# Reshaping a nanobody against a GK1464-like protein

The target is a GK1464-like domain-containing protein from Paraliobacillus ryukyuensis, and the sequence used here may be just one domain of it.

Target sequence: MELIKKQAVIDELRSKLELWKNACEVAHIDVYQHYQNGDLCYLGFQLSKQTRNFQIYLPYLIYDEEQLMPLTPIWTIEQSDNPIKKGFENVEQVISSILIAS

The binding site spans strands and loops. Target residues Leu61, Met69 and Leu71 form a greasy patch, with Leu40 at its edge. Nearby lie Tyr42, Tyr57 and Pro59, along with the polar Thr76 and Lys86. The binder is a 123-residue nanobody that meets this surface with its three CDR loops and part of its framework.

Starting binder: QVQLQESGGGLVQAGGSLRLSCAASGQTDSIIAMGWFRQAPGKEREFVALIELIGGRTYYADSVQGRFTISRDNAETTVYLQMNSLKPEDTAVYYCAAFADSDNPGIPYEQYWGQGTQVTVSS

The predicted pose of the binder on its target:
Amino acid sequence: MELIKKQAVIDELRSKLELWKNACEVAHIDVYQHYQNGDLCYLGFQLSKQTRNFQIYLPYLIYDEEQLMPLTPIWTIEQSDNPIKKGFENVEQVISSILIAS
Amino acid sequence: QVQLQESGGGLVQAGGSLRLSCAASGQTDSIIAMGWFRQAPGKEREFVALIELIGGRTYYADSVQGRFTISRDNAETTVYLQMNSLKPEDTAVYYCAAFADSDNPGIPYEQYWGQGTQVTVSS
């Protein structure tokens, strides 16, 4: 029952693109998808602010081609050439980190 | 950096119960979720149950929903799988898995696996 459809996660992310674009003060933002060796995927956003690229995501365990399990509600931010940053407990912390870094 | 040790497998008659345990050791503070998978002879490994450690949310494969319960002991980073109403089709090697923050700067998360414990359900 509590398995999540991958397409539902992607659709929710797409529905939030304009909100995130405005909150992060960027011209362009897209859904980010990254798959690691069949078992894990990372879903979230990718954006560029000035000359810096950001990937912002949550990790999921792949149940099958259609369904996922969230592994944690804690966001990860990858920024160009910087170490991966973790521990962002909510959307507000993620947005603040992106705004400060720029 | 994380080691997993399963226990509690064995032989049981259909309709019976077993409780599996998985004790984690090493860098257990990095673990964000733990779970159980199983592999029957001639089949691919399949998901059974997962517990997300921050919020405590649990997830189950459809085939075990309502019969199996995953739980954890916060003090020792141990997870349990209570298996009730066992069926012959539950026969498999059960593997504990842990998903953790990685220490490697280019890899955000890592997976760890136990060696497995055999569960055999006779009819």

Residues are numbered sequentially along each chain, not by an antibody scheme. Every change is made to the binder, and each mutant is built from and compared with the baseline, the best design so far. All structures and effects here come from computer prediction, not measurement.

## 1. F99Y and I107R

Both positions are in CDR3. Phe99 rests on target Leu40, Leu61 and Leu71, while Ile107 only grazes target Gln36 and Ile84.

With these changes, the complex is predicted to be more stable, and the mutant becomes the baseline. Tyr99 keeps the ring against the same leucines. Arg107 settles against target Gln36, which also gains a backbone hydrogen bond with binder Tyr109. The benefit may come from that extra contact, but neither change is tested alone.

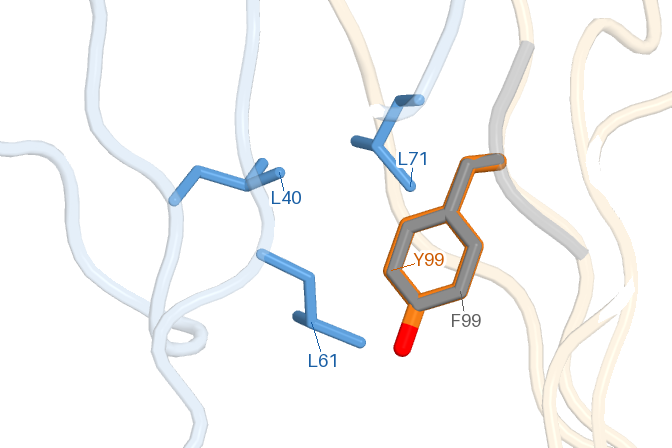
F99Y beside target Leu40, Leu61 and Leu71, with the old side chain gray, the new one orange and target residues blue. The close-ups each come from a single predicted structure, whose polar contacts are dashed; a bond that most other predictions lack is treated as absent in the text.

## 2. I32H and Y59K

Ile32 in CDR1 touches target Leu71 and Thr72. Tyr59 in CDR2 lies across the target's first three residues, Met69 and Pro70.

This mutant is predicted to bind far less tightly than the baseline. No reliable binding arrangement emerges, so there are no new contacts to read. Putting more polar side chains on two largely nonpolar surfaces is a plausible cause.

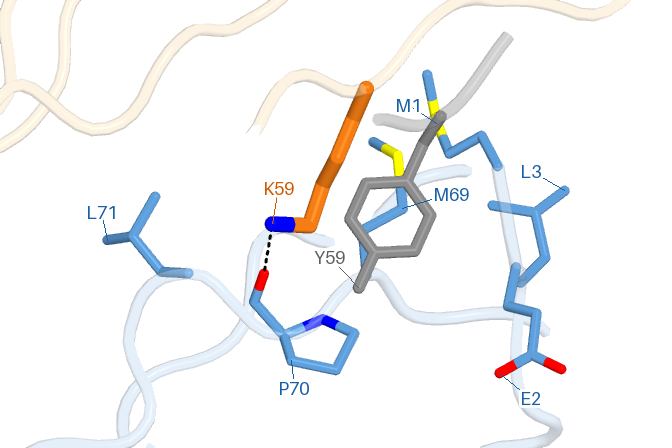
Y59K with target Met1, Glu2, Leu3, Met69, Pro70 and Leu71.

## 3. L50D and Y59K

The same replacement of Tyr59 is now paired with a change at CDR2's Leu50, which sits on target Leu61, Met69 and Leu71.

The expected effect on affinity is strongly detrimental. Asp50 hardly reaches target Leu61. Lys59 keeps Met69 and hydrogen-bonds to the Pro70 backbone, but loses the target's N-terminus. A carboxylate is probably a poor match for the greasy patch, though the lysine may share the blame.

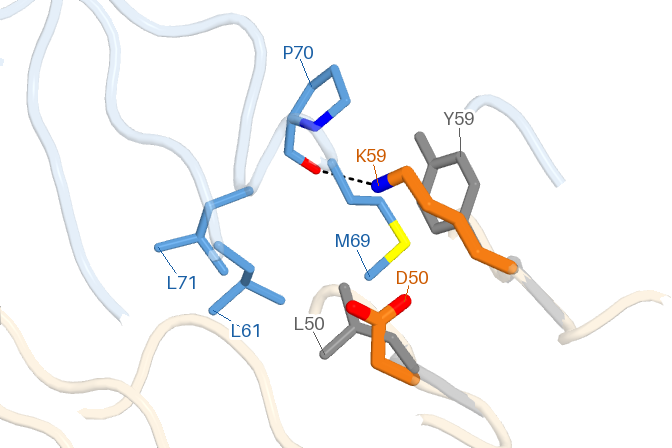
Y59K and L50D, with the old binder laid onto the new pose, near target Leu61, Met69, Pro70 and Leu71.

## 4. I32F

This time Ile32, which contacts target Leu71 and Thr72, changes on its own.

The mutant outperforms the baseline in the prediction and replaces it. Phe32 holds both contacts and also reaches target Pro59. Elsewhere, binder Tyr109 picks up target Tyr57, while the Gln36 contacts and the salt bridge from binder Asp101 to target Lys86 disappear. The larger ring seems to fill nonpolar space that isoleucine leaves open.

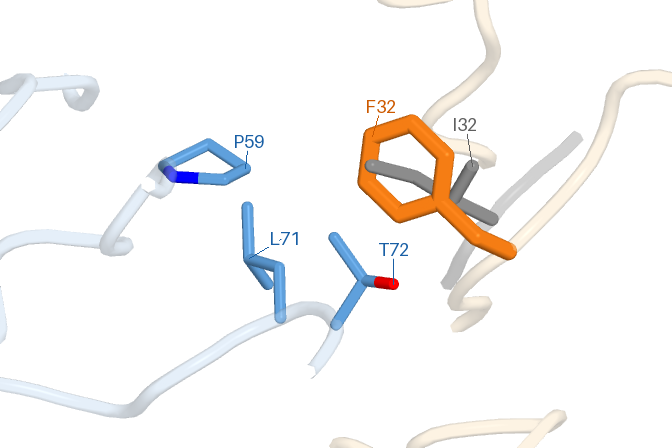
I32F with target Pro59, Leu71 and Thr72.

## 5. L50F and Y109F

Leu50 covers the target's greasy patch. Tyr109 in CDR3 nestles among target Tyr42, Tyr57 and Pro59 and hydrogen-bonds to Thr76.

After these changes, the modelled complex is much less stable. Phe50 loses target Leu61, and Phe109 loses Tyr57 and the bond to Thr76. Binder Phe32 also slips off target Pro59. Extra bulk at 50 may disturb the fit, and the missing hydroxyl at 109 may add to the cost.

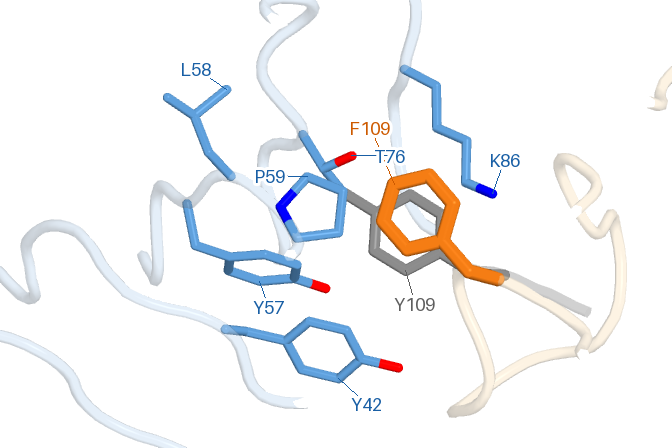
Y109F among target Tyr42, Tyr57, Pro59, Thr76 and Lys86.

## 6. P108G and Y109D

Pro108, next to Tyr109 and its pocket, leans on target Tyr42, Tyr57 and Ile84 and forms a backbone hydrogen bond with Lys86.

Predicted binding is far weaker than the baseline's. Gly108 merely brushes target Gln36, while Asp109 hydrogen-bonds to target Tyr42 and forms a salt bridge with Lys86. The whole binder shifts, and its Phe32 leaves the target. These two rings likely help seat CDR3 in a way the new polar bonds cannot.

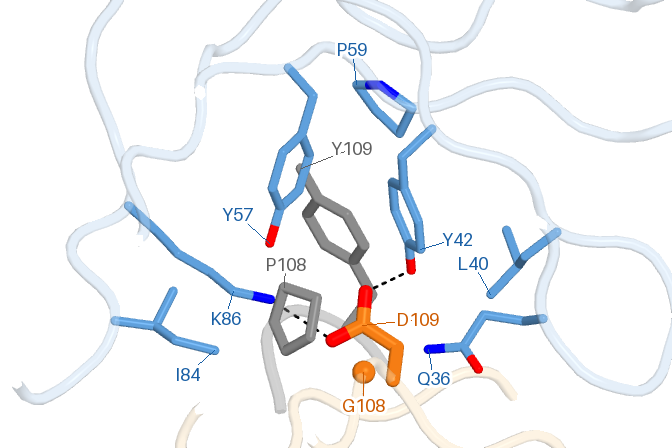
Y109D and P108G near target Gln36, Tyr42, Tyr57, Pro59, Ile84 and Lys86.

## 7. I54M, R57K and Y99R

In CDR2, Ile54 touches target Pro73 and Arg57 touches target Met1. Tyr99 lies on target Leu40, Leu61 and Leu71.

The computed effect on affinity is a large loss. The binder docks differently, with neither Met54 nor Lys57 holding a lasting contact and Arg99 only skimming target Leu71. A charge among the leucines is a reasonable suspect, but the three changes cannot be separated.

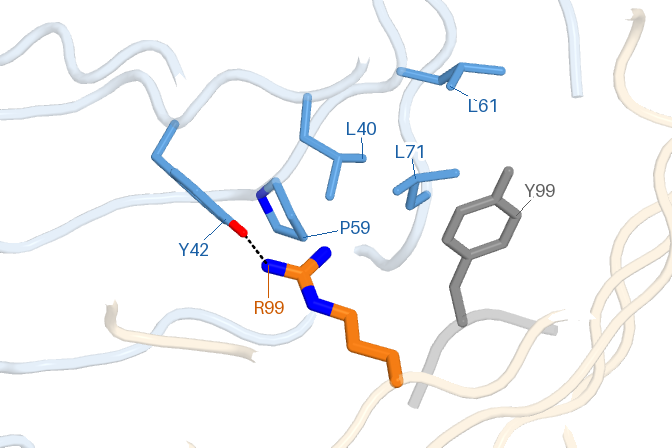
Y99R with target Leu40, Tyr42, Pro59, Leu61 and Leu71.

## 8. Y99G, D101L and Y109F

These changes remove Tyr99's ring from the target's leucines, Asp101's charge from beside target Lys86, and the Tyr109 hydroxyl that bonds to target Thr76.

The mutant ranks far below the baseline, and the prediction finds no convincing way to dock it. Weakening several parts of CDR3's grip at once is probably too much.

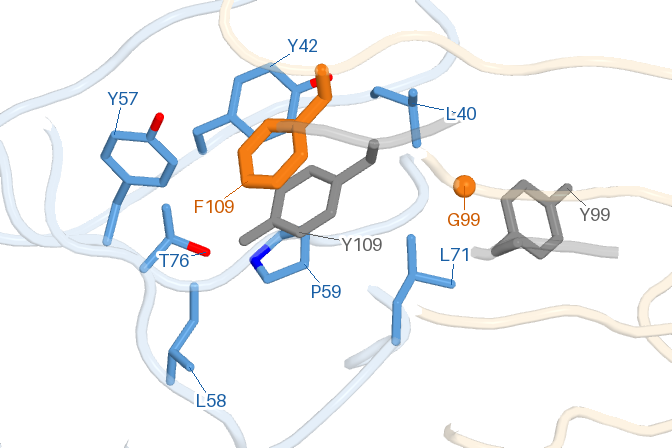
Y109F and Y99G near target Leu40, Tyr42, Tyr57, Pro59, Leu71 and Thr76.

## 9. F32G

Phe32 spans target Pro59, Leu71 and Thr72, and glycine removes its side chain entirely.

The resulting complex is predicted to be far less stable. Gly32 scarcely meets target Leu71, and binder Leu50 loses that residue too. The salt bridge between binder Asp101 and target Lys86 returns without rescuing the design. Together with mutant 4, this suggests that nonpolar bulk at 32 matters more than that charge pair.

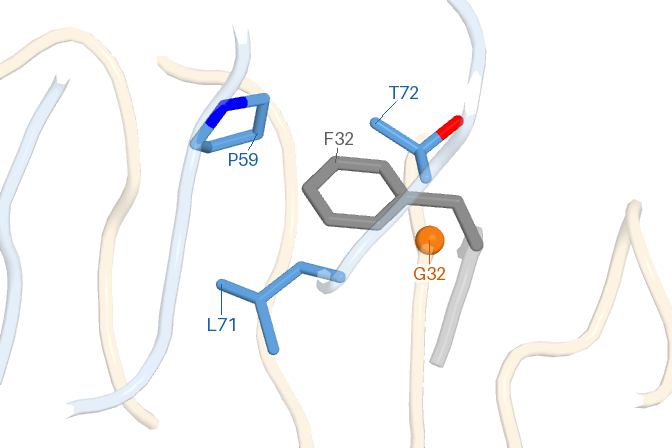
F32G with target Pro59, Leu71 and Thr72.

## 10. E52S and Y99A

Glu52 in CDR2 lies against target Leu71, one of the leucines that Tyr99 also covers.

This variant is expected to bind less tightly than the baseline. Ser52 hydrogen-bonds to the backbone of target Leu71, but Ala99 gives up Leu40 and Leu61 and makes only faint contact with Leu71. The lost ring probably outweighs the new bond.

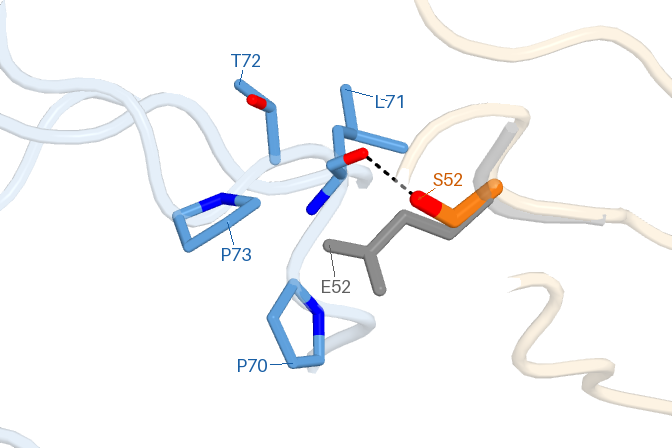
E52S beside target Pro70, Leu71, Thr72 and Pro73.

## 11. E52T, P105S and G106K

Glu52, on target Leu71, now changes along with two CDR3 residues. Pro105 touches target Pro83 and shares a backbone hydrogen bond with Ile84, which Gly106 only grazes.

The predicted effect on affinity is beneficial, and all three changes enter the baseline. The new residues make essentially the same contacts as the old, so contacts do not explain the gain. Threonine may suit a leucine neighbor better than charged glutamate does, but that is a guess.

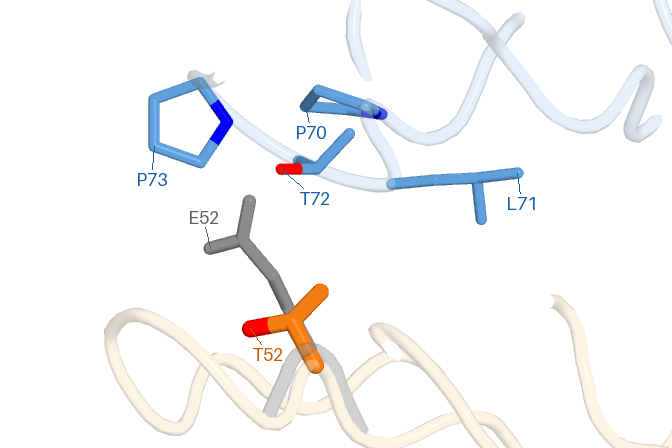
E52T beside target Pro70, Leu71, Thr72 and Pro73.

## 12. Y109D

Here Tyr109 changes alone, in its pocket of target Tyr42, Tyr57, Pro59 and Thr76.

The mutant falls far short of the baseline in the prediction. Asp109 again bonds to target Tyr42 and Lys86, but loses Tyr57, Pro59 and Thr76. This one change is enough for a large loss, suggesting that a salt bridge cannot stand in for a ring that fills the pocket.

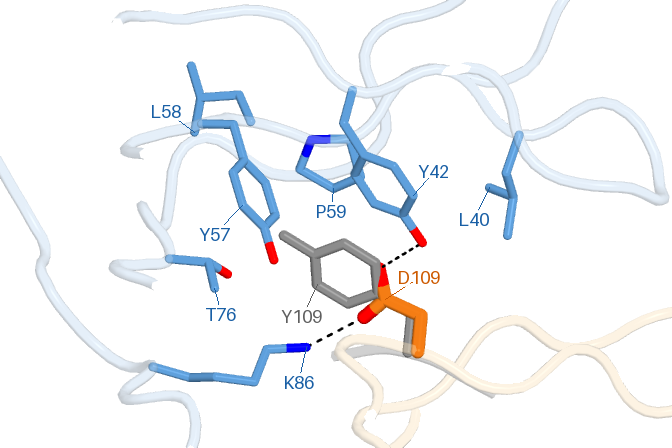
Y109D among target Tyr42, Tyr57, Pro59, Thr76 and Lys86.

## 13. F32W and S105L

Phe32 contacts target Pro59, Leu71 and Thr72. Ser105 touches target Pro83 and bonds to Ile84, backbone to backbone.

With both side chains enlarged, the modelled complex is less stable. Trp32 and Leu105 keep those partners, but binder Ala33 and Leu50 lose target Leu71. Tryptophan may be large enough to push its neighbors away, although Leu105 could also contribute.

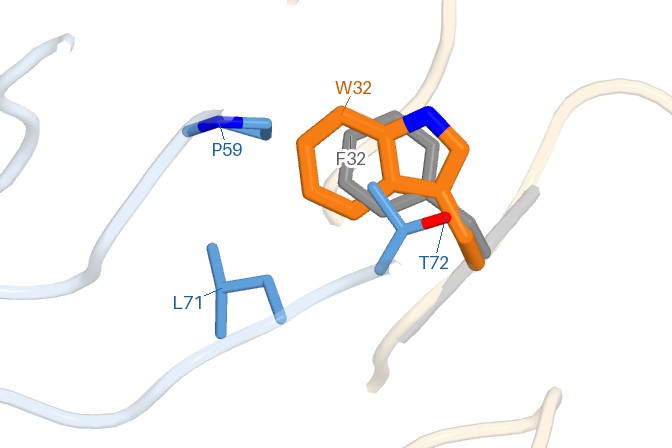
F32W with target Pro59, Leu71 and Thr72.

## 14. Y59G, P108A and Y109W

Tyr59 covers target Glu2, Leu3, Met69 and Pro70. Pro108 and Tyr109 both press on target Tyr42 and Tyr57.

This mutant is predicted to bind much more weakly, and no trustworthy complex forms in the model. Stripping away two rings while enlarging a third probably spoils the fit in both CDR2 and CDR3.

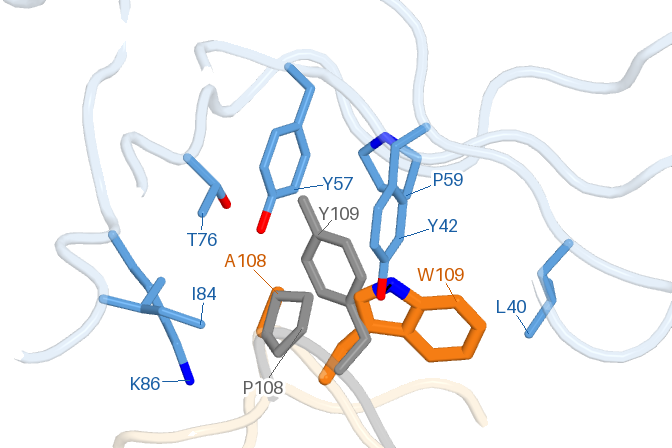
Y109W and P108A near target Tyr42, Tyr57, Pro59, Thr76, Ile84 and Lys86.

## 15. Y99R, S105D and Y109F

Tyr99 sits on the target's leucines, Ser105 meets target Pro83 and Ile84, and Tyr109 hydrogen-bonds to target Thr76.

The expected effect on affinity is detrimental. Arg99 keeps target Leu40 and finds a salt bridge with Asp39, but abandons Leu61 and Leu71. Asp105 preserves its position's contacts, while Phe109 stays in the pocket without the hydrogen bond. Once more, a new charge pair appears not to make up for what is lost.

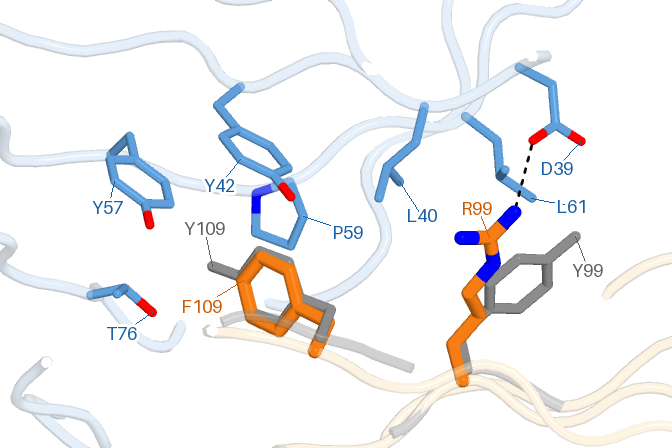
Y109F and Y99R near target Asp39, Leu40, Tyr42, Tyr57, Pro59, Leu61 and Thr76.

## 16. D103Y

Asp103 in CDR3 makes only glancing contact with target Lys86.

The mutant roughly matches the baseline in the prediction and is not carried forward. Tyr103 finds no consistent partner on the target. An aromatic ring presumably adds little where it has nothing to lie against.

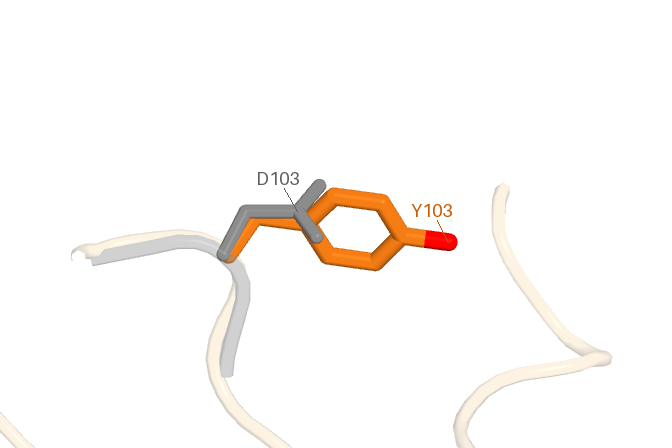
D103Y, with no target residue close enough to be drawn.

## 17. R107V

Arg107 in the current baseline lightly brushes target Ile84 and Lys86.

After this change, the complex is predicted to be about equally stable, so arginine stays. Val107 is just as loosely engaged with the same residues. In this baseline, the position seems to need neither length nor charge.

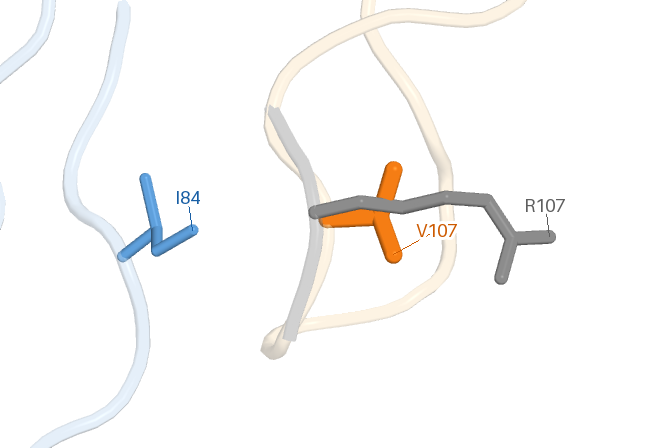
R107V near target Ile84.

## 18. T52D, D101L and D103Y

Thr52 rests on target Leu71. Asp101 contacts target Lys86, which Asp103 only just reaches.

Predicted binding is far weaker than the baseline's. Asp52 almost loses target Leu71, while Leu101 stays against Lys86 and Tyr103 remains peripheral. Binder Pro108 loses its backbone bond to that lysine. Since D103Y alone makes little difference, the likelier causes are the short carboxylate at 52, the loss of charge at 101, or both.

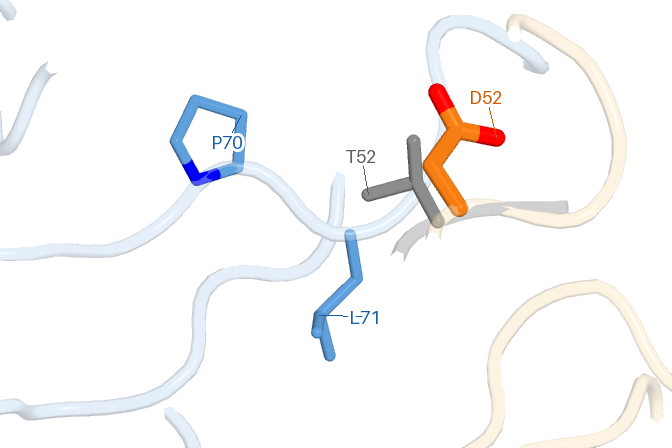
T52D beside target Pro70 and Leu71.

## The best design

The best design is mutant 11, which carries I32F, E52T, F99Y, P105S, G106K and I107R. It is predicted to bind far better than the starting nanobody, with a confidently modelled interface.

Final binder: QVQLQESGGGLVQAGGSLRLSCAASGQTDSIFAMGWFRQAPGKEREFVALITLIGGRTYYADSVQGRFTISRDNAETTVYLQMNSLKPEDTAVYYCAAYADSDNSKRPYEQYWGQGTQVTVSS

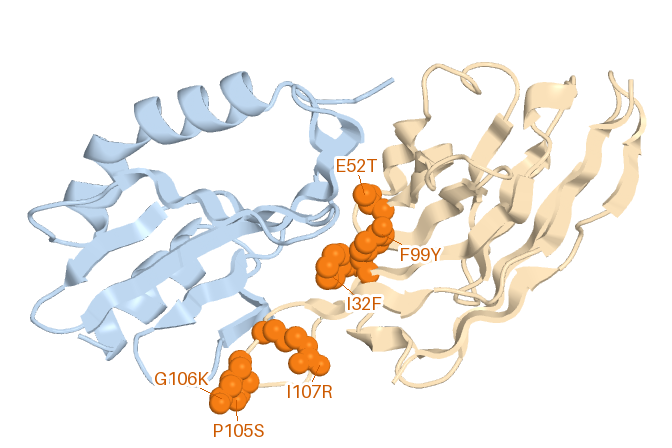
The whole final complex, with the target pale blue, the binder pale orange and side chains that differ from the start as orange spheres.

## What this target wants

The predictions favor nonpolar cover for target Leu61, Met69 and Leu71. That means phenylalanine at binder position 32, leucine at 50 and an aromatic ring at 99, supported by framework Phe37 and Phe47. Tyr59 extends the cover toward the target's N-terminus, and threonine suits 52. In CDR3, they favor Pro108 and Tyr109 against target Tyr42 and Tyr57, with the tyrosine's hydroxyl reaching Thr76 and Asp101 beside Lys86. Binder positions 103 and 107 look tolerant.

The clearest things to avoid are glycine at 32 and aspartate at 109, each tested alone. Evidence from combined changes also argues against aspartate at 50 or 52, small or charged residues at 99, replacing Tyr59, and larger rings at 32 or 50. Across these models, well-fitted nonpolar contact is consistently favored over salt bridges gained at its expense.